# Design review: an antibody Fv against a Streptomyces flaveolus replication-relaxation family protein

The starting design was an antibody Fv modelled against a replication-relaxation family protein from Streptomyces flaveolus, possibly a single domain of it. All structures and binding outcomes here came from computation, not experiment.

Target: MTDVETGSRDRLAVAVLTQYRMATTEQMHLILSPDVRIEQTRRRLVKLRGEGLIDRVTLPQAGRTRVWHATR

Starting design: VH: QVQLVESGGGVVQPGRSLRLSCAASGFTFSDYIMHWVRQAPGKGLEWVALISYSGNNKYYSDSVKGRFTISRDNSKNTLYLQLKSLRPDDTAVYYCVGEKIDDDDRLVVHWGQGTLVTVSS VL: DIQMTQSPSSLSASIGDRVTITCRASRHIYNNLNWYQHKPGRAPKLLIYEASTLQAGVPSRFSGSGSGTDFTFTISSLQPEDFATYYCQQLSISTGAFGGGTKVDIK

Computed backbone of the complex, before any changes:
């Protein structure tokens, strides 16, 4: 996936979370960029959190699954 | 080494204004969500405000909303807090705090040592 | 604003005691909860984040549990360096509200 598509994936990530309310890192990976490493998706989501557009929660059960949501 | 150094504290009269600064070094400042946290004498920690990486999103506690403005200049590695319409109950040590989620998905937090603001007649 | 209700406000304990502190959030916060240690004259020190994850370099006698609205912080065997004030904090990208603190003193 090329850097030319970066802005459109950021907008898609926020739109997905606005519509579906919540998604795991793995779900967001499959939607946004399944052909790259999941760490790239994680870094994108962390960047969007740092901009104040999304946040995450960690489910307390096994696996410590990270779930993302839009801040509004 | 990581450092956050607050400055600009002092003694001021009620109704006056003050600007606090926090100089960051030893880390990539623009990767951090930044906060101000204060502690009044004999009291607990109180969260004051936060600002996103780029400065585009800012959030305030109800106690300071409308009177305080958080800002940042990533080119100068500096966080600011403009305190207006100061009241005696704004007297506190003000801490600069940075937080991020690192490449190992861990929370990283850095604190400054604080700067004292005293609001008295 | 989220209100974080921490109890007790103070306690006295002896070296070797088990110490338990509780924190309740006014809304469901999943596990977005930190525990801090604060000693006079020093910056607060993060001990635990995400309710139960120990920060690097923090001794294993410190632990945290809970999710949703009710959280517990435990020191399994109190050491001389553990006399301090402890705070819970709800941390998100829009707020960082603290509990009122628990002062742990020598009995």
């Amino acid at each position: 996936m090329t850097d030319v598509e970066t802005g459109s994936r950021d907008r898609l990530a926020v739109a997905v979370l606005t519509q579906y309310r919540m998604a795991t890192t793995e779900q967001m990976h499959l939607i946004l960029s399944p052909d790259v490493r999941i760490e790239q998706t994680r870094r994108r989501l962390v960047k969007l959190r740092g901009e104040g557009l999304i946040d995450r929660v960690t489910l307390p059960q096994a696996g410590r699954t990270r779930v993302w949501h839009a801040t509004r | 080494q990581v450092q956050l150094v607050e400055s600009g504290g002092g003694v001021v009269q009620p109704g006056r204004s003050l600007r606090l600064s926090c100089a960051a070094s030893g880390f990539t400042f623009s990767d951090y969500i930044m906060h101000w946290v204060r502690q009044a004498p004999g009291k607990g920690l109180e969260w004051v405000a936060l600002i996103s990486y780029s400065g585009n999103n800012k959030y305030y506690s109800d106690s300071v909303k409308g009177r305080f403005t958080i800002s940042r200049d990533n080119s100068k590695n500096t966080l600011y807090l403009q305190l207006k319409s100061l009241r005696p109950d704004d007297t506190a040590v003000y801490y600069c705090v940075g937080e991020k989620i690192d490449d190992d998905d861990r929370l990283v937090v850095h604190w400054g040592q604080g700067t004292l603001v005293t609001v008295s007649s | 604003d989220i209100q974080m209700t921490q109890s007790p406000s103070s306690l006295s304990a002896s070296i070797g005691d088990r110490v338990t502190i509780t924190c309740r959030a006014s809304r469901h916060i999943y596990n977005n909860l930190n525990w801090y240690q604060h000693k006079p004259g020093r910056a607060p020190k993060l001990l635990i984040y995400e309710a139960s994850t120990l920060q690097a370099g923090v001794p294993s006698r410190f632990s945290g549990s809970g999710s949703g609205t009710d959280f517990t912080f435990t020191i399994s065997s109190l050491q001389p360096e553990d006399f301090a004030t402890y705070y819970c904090q709800q941390l998100s990208i829009s707020t960082g509200a603290f509990g009122g603190g628990t002062k742990v003193d020598i009995k």

Numbering runs sequentially along each chain rather than following an antibody scheme. The heavy chain covered a target helix, with CDR-H1 and CDR-H2 gathered around target G50 and E51. CDR-H3 set an isoleucine against target V46 and R49, and its acidic residues paired with target R42, R49, R56 and R66. The light chain lay along the neighbouring strand, from target D55 to T58, with light-chain E50 also pairing with target R56 and R66. This design was the first lead, and each step was built on and compared with the current lead.

## 1. Heavy-chain S52→L

Heavy-chain S52, in CDR-H2, rested against target E51. The predicted call on S52→L: far worse. The variant had no reliable pose, so its contacts could not be read. Leucine may have been too bulky and greasy for a close approach to glutamate. Serine stayed.

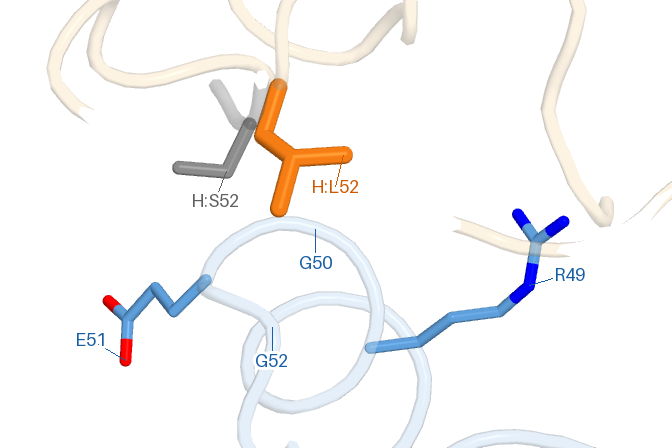
Heavy-chain S52→L near target G50 and E51, with the old side chain gray, the new one orange and target residues blue. Each close-up shows one of several predicted models, with close polar atoms joined by dashes; the text goes by what most predictions agree on, which may be fewer bonds.

## 2. Heavy-chain I101→A

Heavy-chain I101, in CDR-H3, packed against target V46, R49 and R56. Swapping in I101→A was predicted to leave a much weaker binder, and the model could not place it with confidence. Alanine probably left a gap over the valine and the nonpolar stems of the arginines. The mutation was dropped.

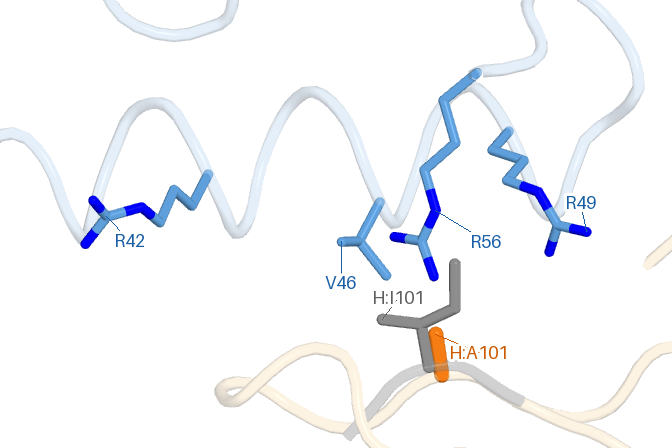
Heavy-chain I101→A beside target V46, R49 and R56.

## 3. Heavy-chain Y53→Q/D105→R and light-chain I93→V

Heavy-chain Y53 lay on target G50 and hydrogen-bonded to it backbone to backbone, while heavy-chain D105 formed salt bridges with target R42, R56 and R66. Light-chain I93, in CDR-L3, touched target R49, G52, D55 and T71. In the model, the Y53→Q/D105→R/I93→V variant engaged the target about as strongly as the current lead, which stayed.

Heavy-chain Q53 kept the tyrosine's contacts, and light-chain V93 lost only target T71. Heavy-chain R105 gave up the salt bridges and put positive charge near target R42, which also lost its hydrogen bonds to the CDR-H3 backbone. A gain elsewhere may have masked a cost from this charge reversal.

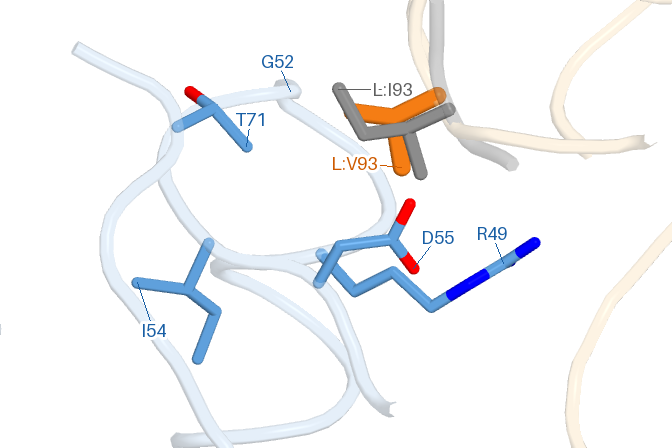
Light-chain I93→V among target R49, G52, D55 and T71.

## 4. Heavy-chain D102→S

Heavy-chain D102 hydrogen-bonded to target R42 through its backbone. The D102→S variant's predicted affinity was essentially maintained. Serine made the same bond, suggesting that the acidic side chain contributed little here. The current lead was unchanged.

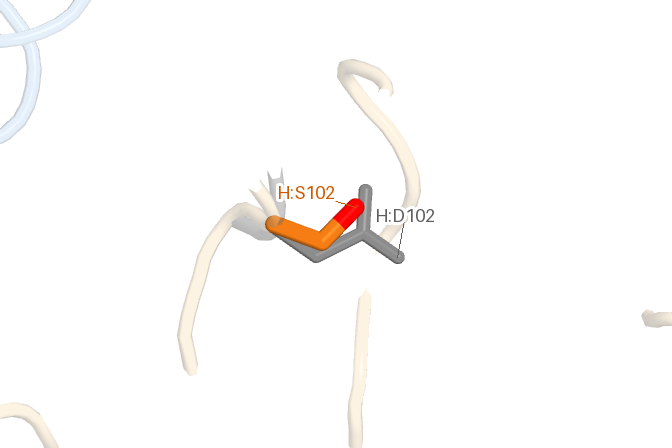
Heavy-chain D102→S, with no target residue near enough to be drawn.

## 5. Heavy-chain Y53→R and light-chain I93→V

Heavy-chain Y53 sat on target G50, and light-chain I93 lay among target R49, G52, D55 and T71. The predicted call on Y53→R/I93→V: better. This variant became the current lead.

Heavy-chain R53 preserved the packing and backbone bond at target G50. Light-chain V93 kept its backbone bond to target D55 but no longer reached T71. No new contact explained the gain, and this step could not divide it between the mutations.

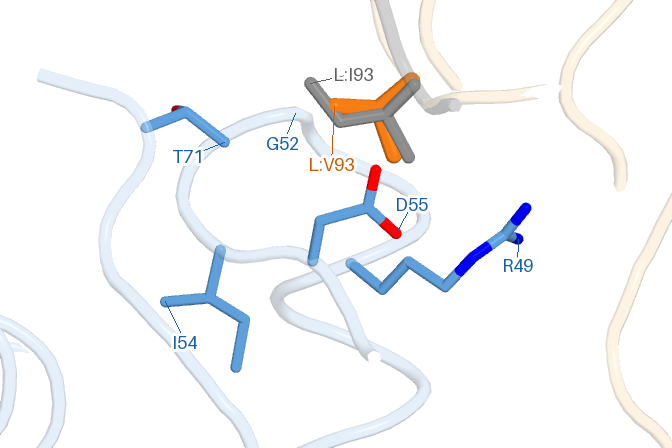
Light-chain I93→V beside target R49, G52, D55 and T71.

## 6. Heavy-chain S54→N/I101→L and light-chain S52→Y

Heavy-chain S54 hydrogen-bonded to target E51, heavy-chain I101 packed on target V46, R49 and R56, and light-chain S52, in CDR-L2, hydrogen-bonded to target R64. Swapping in S54→N/I101→L/S52→Y was predicted to give a stronger binder, and all three were carried forward.

Heavy-chain N54 now packed against target E51, and heavy-chain L101 covered just target V46 and R49. Light-chain Y52 lay against target R64, which lost its bond to light-chain T53, while light-chain Y30 gained target L59. Aromatic rings pack well against arginine, so added surface contact may have outweighed the lost hydrogen bonds, though no mutation was isolated.

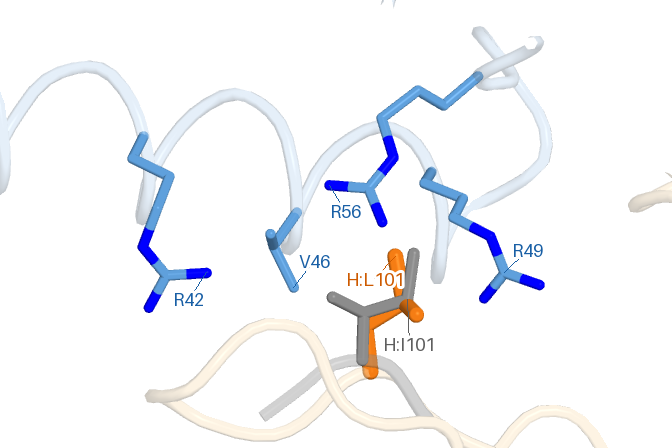
Heavy-chain I101→L beside target V46, R49 and R56.

## 7. Heavy-chain N57→G and light-chain S92→M

Heavy-chain N57 hydrogen-bonded to the backbone of target E51, and light-chain S92 only grazed target D55. The N57→G/S92→M variant was predicted to engage the target far less strongly than the current lead, and it settled into no dependable pose. Glycine removed a hydrogen-bonding side chain and methionine added bulk to CDR-L3, so either could have been responsible. Neither was kept.

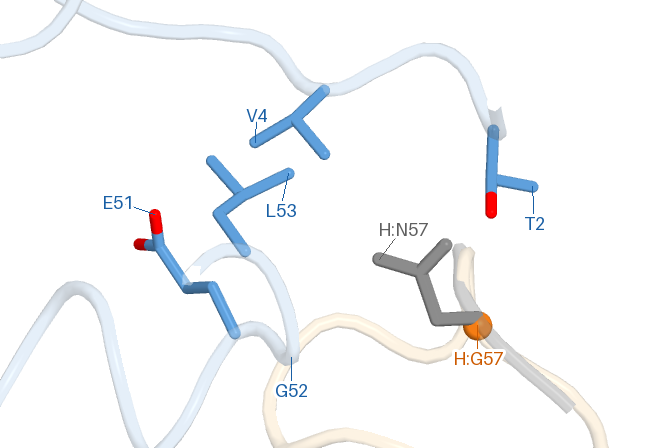
Heavy-chain N57→G near target E51, G52 and L53, with the variant overlaid on the earlier design's pose.

## 8. Light-chain V93→I

In the current lead, light-chain V93 touched target R49, G52, D55 and T71. With V93→I, predicted affinity decreased, so valine stayed. Isoleucine made the same contacts, but its extra carbon may have crowded the site. This suggested that valine had contributed to the gain in step 5.

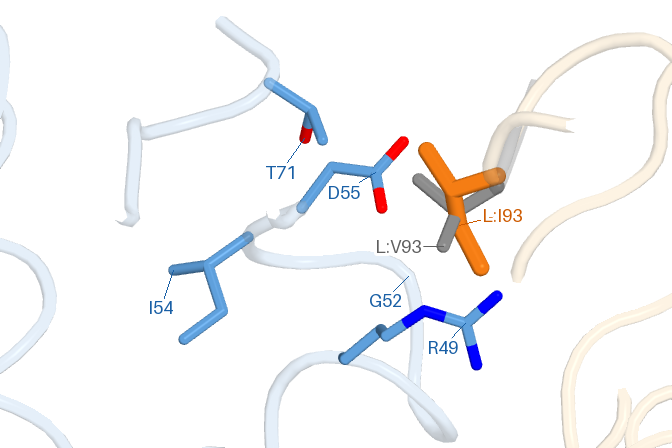
Light-chain V93→I among target R49, G52, D55 and T71.

## 9. Heavy-chain N54→Y/L101→M

Heavy-chain N54 leaned on target E51, and heavy-chain L101 on target V46 and R49. The predicted call on N54→Y/L101→M: worse. The pair was set aside.

Heavy-chain Y54 still met target E51, while heavy-chain M101 traded target V46 for R56. Target R42 lost its links to heavy-chain D102 and D105. A shifted CDR-H3 may have cost more than new CDR-H2 contacts with target E51 returned.

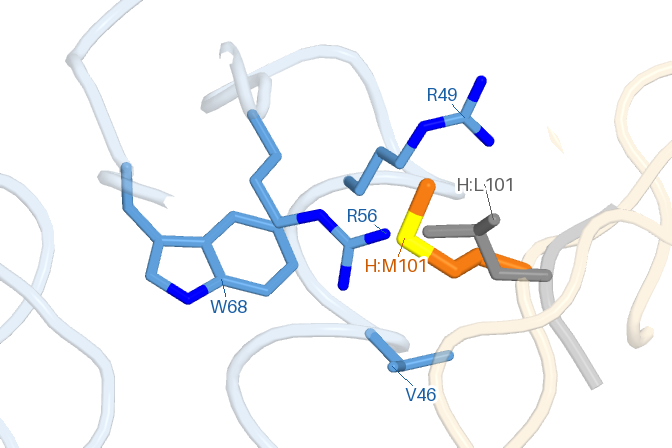
Heavy-chain L101→M near target V46, R49, R56 and W68.

## 10. Heavy-chain D105→W and light-chain Y30→F/Y52→D

Heavy-chain D105 paired with target R42, R56 and R66. Light-chain Y30, in CDR-L1, covered target M22, V57 and L59, and light-chain Y52 lay on target R64. Swapping in D105→W/Y30→F/Y52→D was expected to leave a weaker binder, so the current lead held.

Heavy-chain W105 exchanged the salt bridges for packing on target T25, R42, V46, R56 and W68. Light-chain F30 retained only target V57, and light-chain D52 formed a salt bridge with target R64. Lost charge pairing at heavy-chain 105 was plausibly a cost, but step 3 had tolerated it, so the light-chain changes may also have mattered.

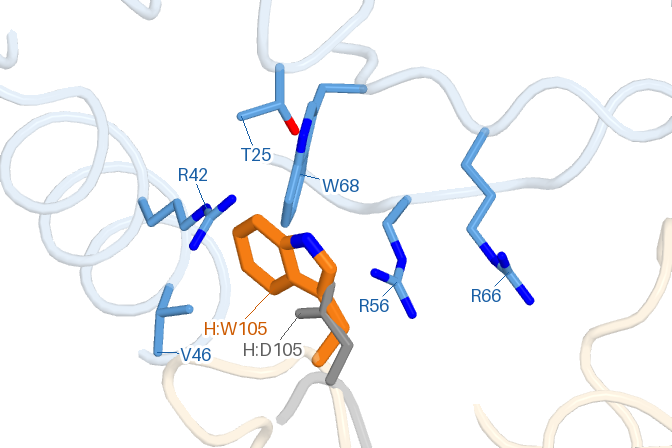
Heavy-chain D105→W among target R42, V46, R56, R66 and W68.

## 11. Heavy-chain I33→P/N54→L/E99→G

Heavy-chain I33, in CDR-H1, packed on target G50, heavy-chain N54 touched target E51, and heavy-chain E99 formed a salt bridge with target R49. The I33→P/N54→L/E99→G variant engaged the target less strongly in the model than the current lead, and was discarded.

Proline and leucine preserved the packing, and heavy-chain R53 gained target K47 and E51, but glycine made no lasting contact. The missing salt bridge was a likely cost, though proline and glycine could also have disturbed the loops.

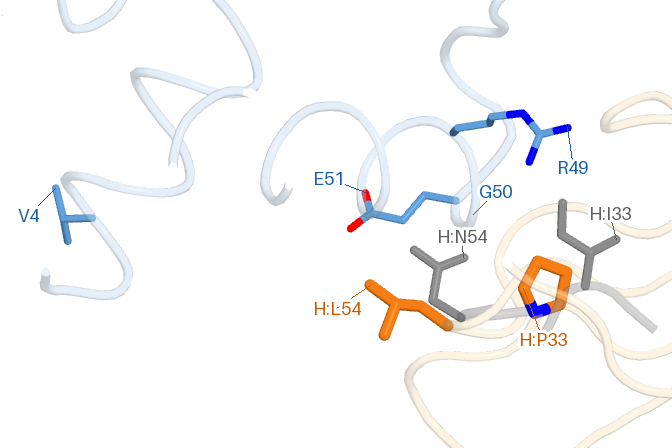
Heavy-chain I33→P/N54→L near target R49, G50 and E51.

## 12. Heavy-chain N54→R/E99→Y and light-chain S92→H

Heavy-chain N54 and E99 met target E51 and R49 respectively, while light-chain S92 brushed target D55. The N54→R/E99→Y/S92→H variant's predicted affinity fell sharply, and its placement was uncertain. Every mutation added bulk, and tyrosine removed the charge partner of target R49, leaving several possible causes. None was carried forward.

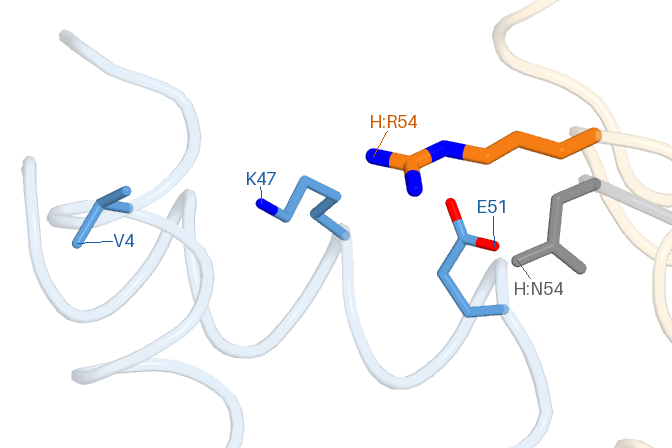
Heavy-chain N54→R near target V4, K47 and E51.

## 13. Light-chain S92→T

Light-chain S92 sat at the edge of the interface, scarcely reaching target D55. The predicted call on S92→T: better. It joined the current lead.

Threonine's own contact remained marginal, but light-chain N31 gained a hydrogen bond to target T58. The branched side chain may have steadied the light-chain loops. That bond had also appeared in variants that did not improve, so it was not a full explanation.

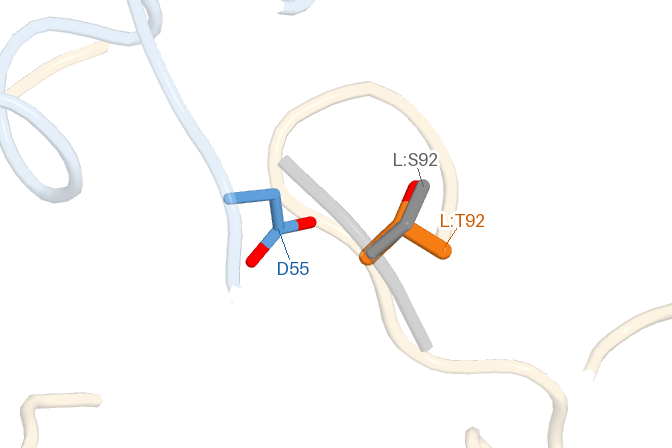
Light-chain S92→T beside target D55.

## 14. Heavy-chain R53→Q

Heavy-chain R53 packed on target G50 and bonded to it backbone to backbone. Swapping in R53→Q was predicted to weaken binding, and arginine stayed. Glutamine kept both interactions, so the contacts did not explain the drop.

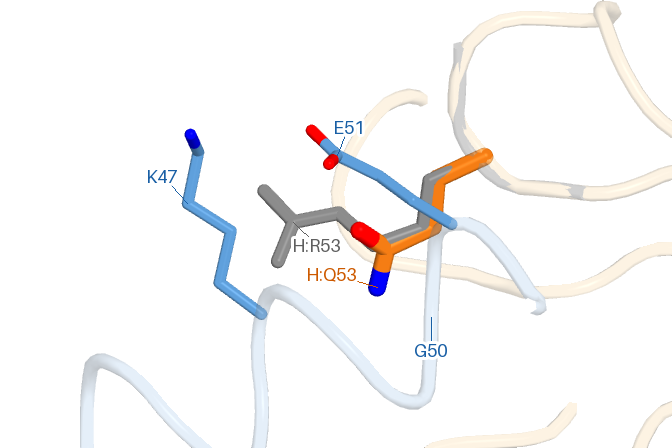
Heavy-chain R53→Q near target K47, G50 and E51.

## 15. Heavy-chain R53→A

This mutation trimmed the same heavy-chain arginine, over target G50, to a methyl group. The R53→A variant was predicted to engage the target about as strongly as the current lead, which was retained. Alanine also preserved the packing and backbone bond. Neither length nor positive charge therefore seemed necessary, and glutamine's penalty remained unexplained.

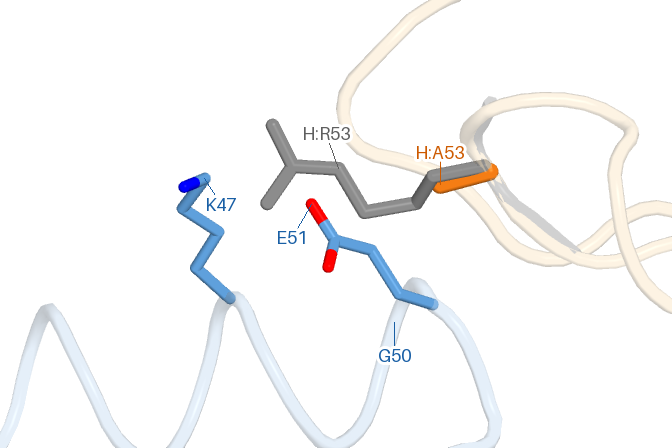
Heavy-chain R53→A near target K47, G50 and E51.

## 16. Heavy-chain L101→Q and light-chain T92→Y/V93→K

Heavy-chain L101 covered target V46 and R49. Light-chain T92 skimmed target D55, and light-chain V93 packed on target R49, G52 and D55. Predicted affinity decreased greatly with L101→Q/T92→Y/V93→K, and the variant was dropped.

Heavy-chain Q101 touched only target V46, light-chain Y92 met target H69, and light-chain K93 kept just the backbone bond to target D55. Polar replacements had removed the nonpolar packing on target R49 from both chains, a likely cause, although the tyrosine may have contributed.

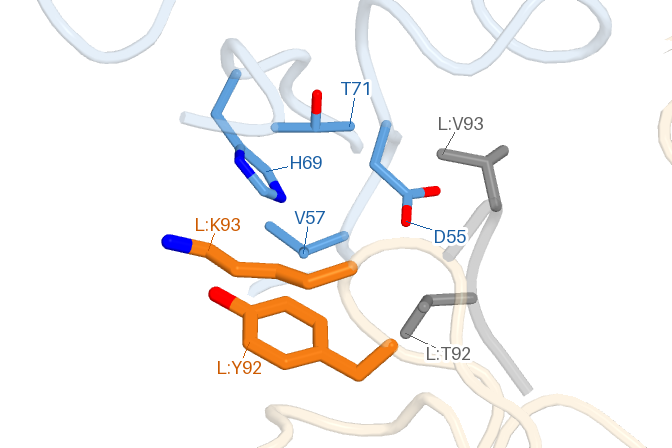
Light-chain T92→Y/V93→K near target D55, V57, H69 and T71, with the old binder overlaid on the new pose.

## 17. Heavy-chain L101→I and light-chain T92→S

These mutations restored starting residues where heavy-chain L101 lay on target V46 and R49 and light-chain T92 grazed target D55. The predicted call on L101→I/T92→S: worse. The current lead stood.

Isoleucine regained target R56, while light-chain N31 lost its added bond to target T58. Undoing step 13 could have accounted for the decline, so leucine's advantage over isoleucine was not established.

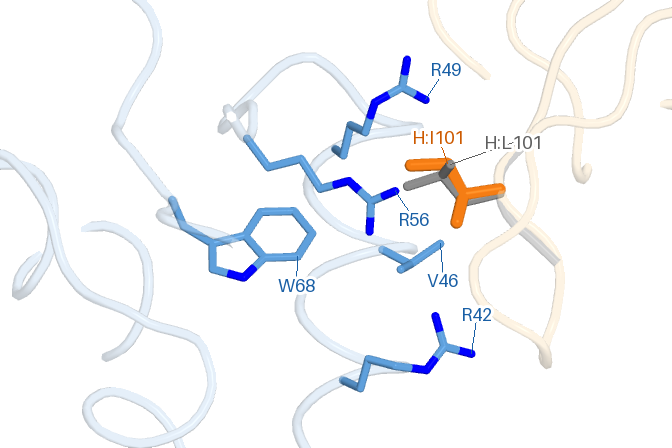
Heavy-chain L101→I near target V46, R49 and R56.

## The final design and what the target wants

The best design was the lead from step 13, carrying heavy-chain Y53→R/S54→N/I101→L and light-chain S52→Y/S92→T/I93→V. It was predicted to bind far better than the start, with a confidently modelled interface.

Final design: VH: QVQLVESGGGVVQPGRSLRLSCAASGFTFSDYIMHWVRQAPGKGLEWVALISRNGNNKYYSDSVKGRFTISRDNSKNTLYLQLKSLRPDDTAVYYCVGEKLDDDDRLVVHWGQGTLVTVSS VL: DIQMTQSPSSLSASIGDRVTITCRASRHIYNNLNWYQHKPGRAPKLLIYEAYTLQAGVPSRFSGSGSGTDFTFTISSLQPEDFATYYCQQLTVSTGAFGGGTKVDIK

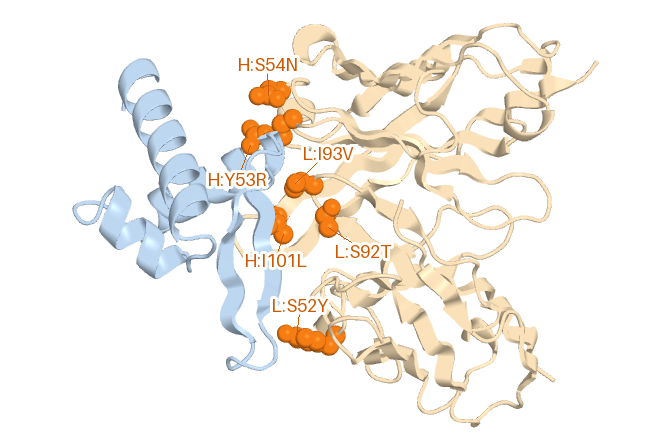
The final complex, with the target pale blue, the binder pale orange and side chains that differ from the start as orange spheres.

The predictions favored nonpolar packing around target V46 and R49: leucine or isoleucine at heavy-chain 101, and valine over isoleucine at light-chain 93. Around target G50 and E51, they favored a small serine at heavy-chain 52, and the best design had asparagines at heavy-chain 54 and 57. Heavy-chain 53 bonded through its backbone and accepted arginine or alanine better than glutamine. Heavy-chain 102 also worked through its backbone and tolerated serine.

The favored design met the target's arginines with acids, using heavy-chain E99 for R49, heavy-chain D105 for R42, R56 and R66, and light-chain E50 for R56 and R66. None of these was tested alone. Its light-chain Y30 covered target M22, V57 and L59, light-chain N31 bonded to target T58, and light-chain Y52 packed on target R64. Threonine was preferred to serine at light-chain 92.

The predictions argued most directly against leucine at heavy-chain 52 and alanine at heavy-chain 101. From combined mutations only, they also disfavored large residues at light-chain 92 and heavy-chain 54, removal of heavy-chain N57 or E99, and polar side chains at heavy-chain 101 and light-chain 93.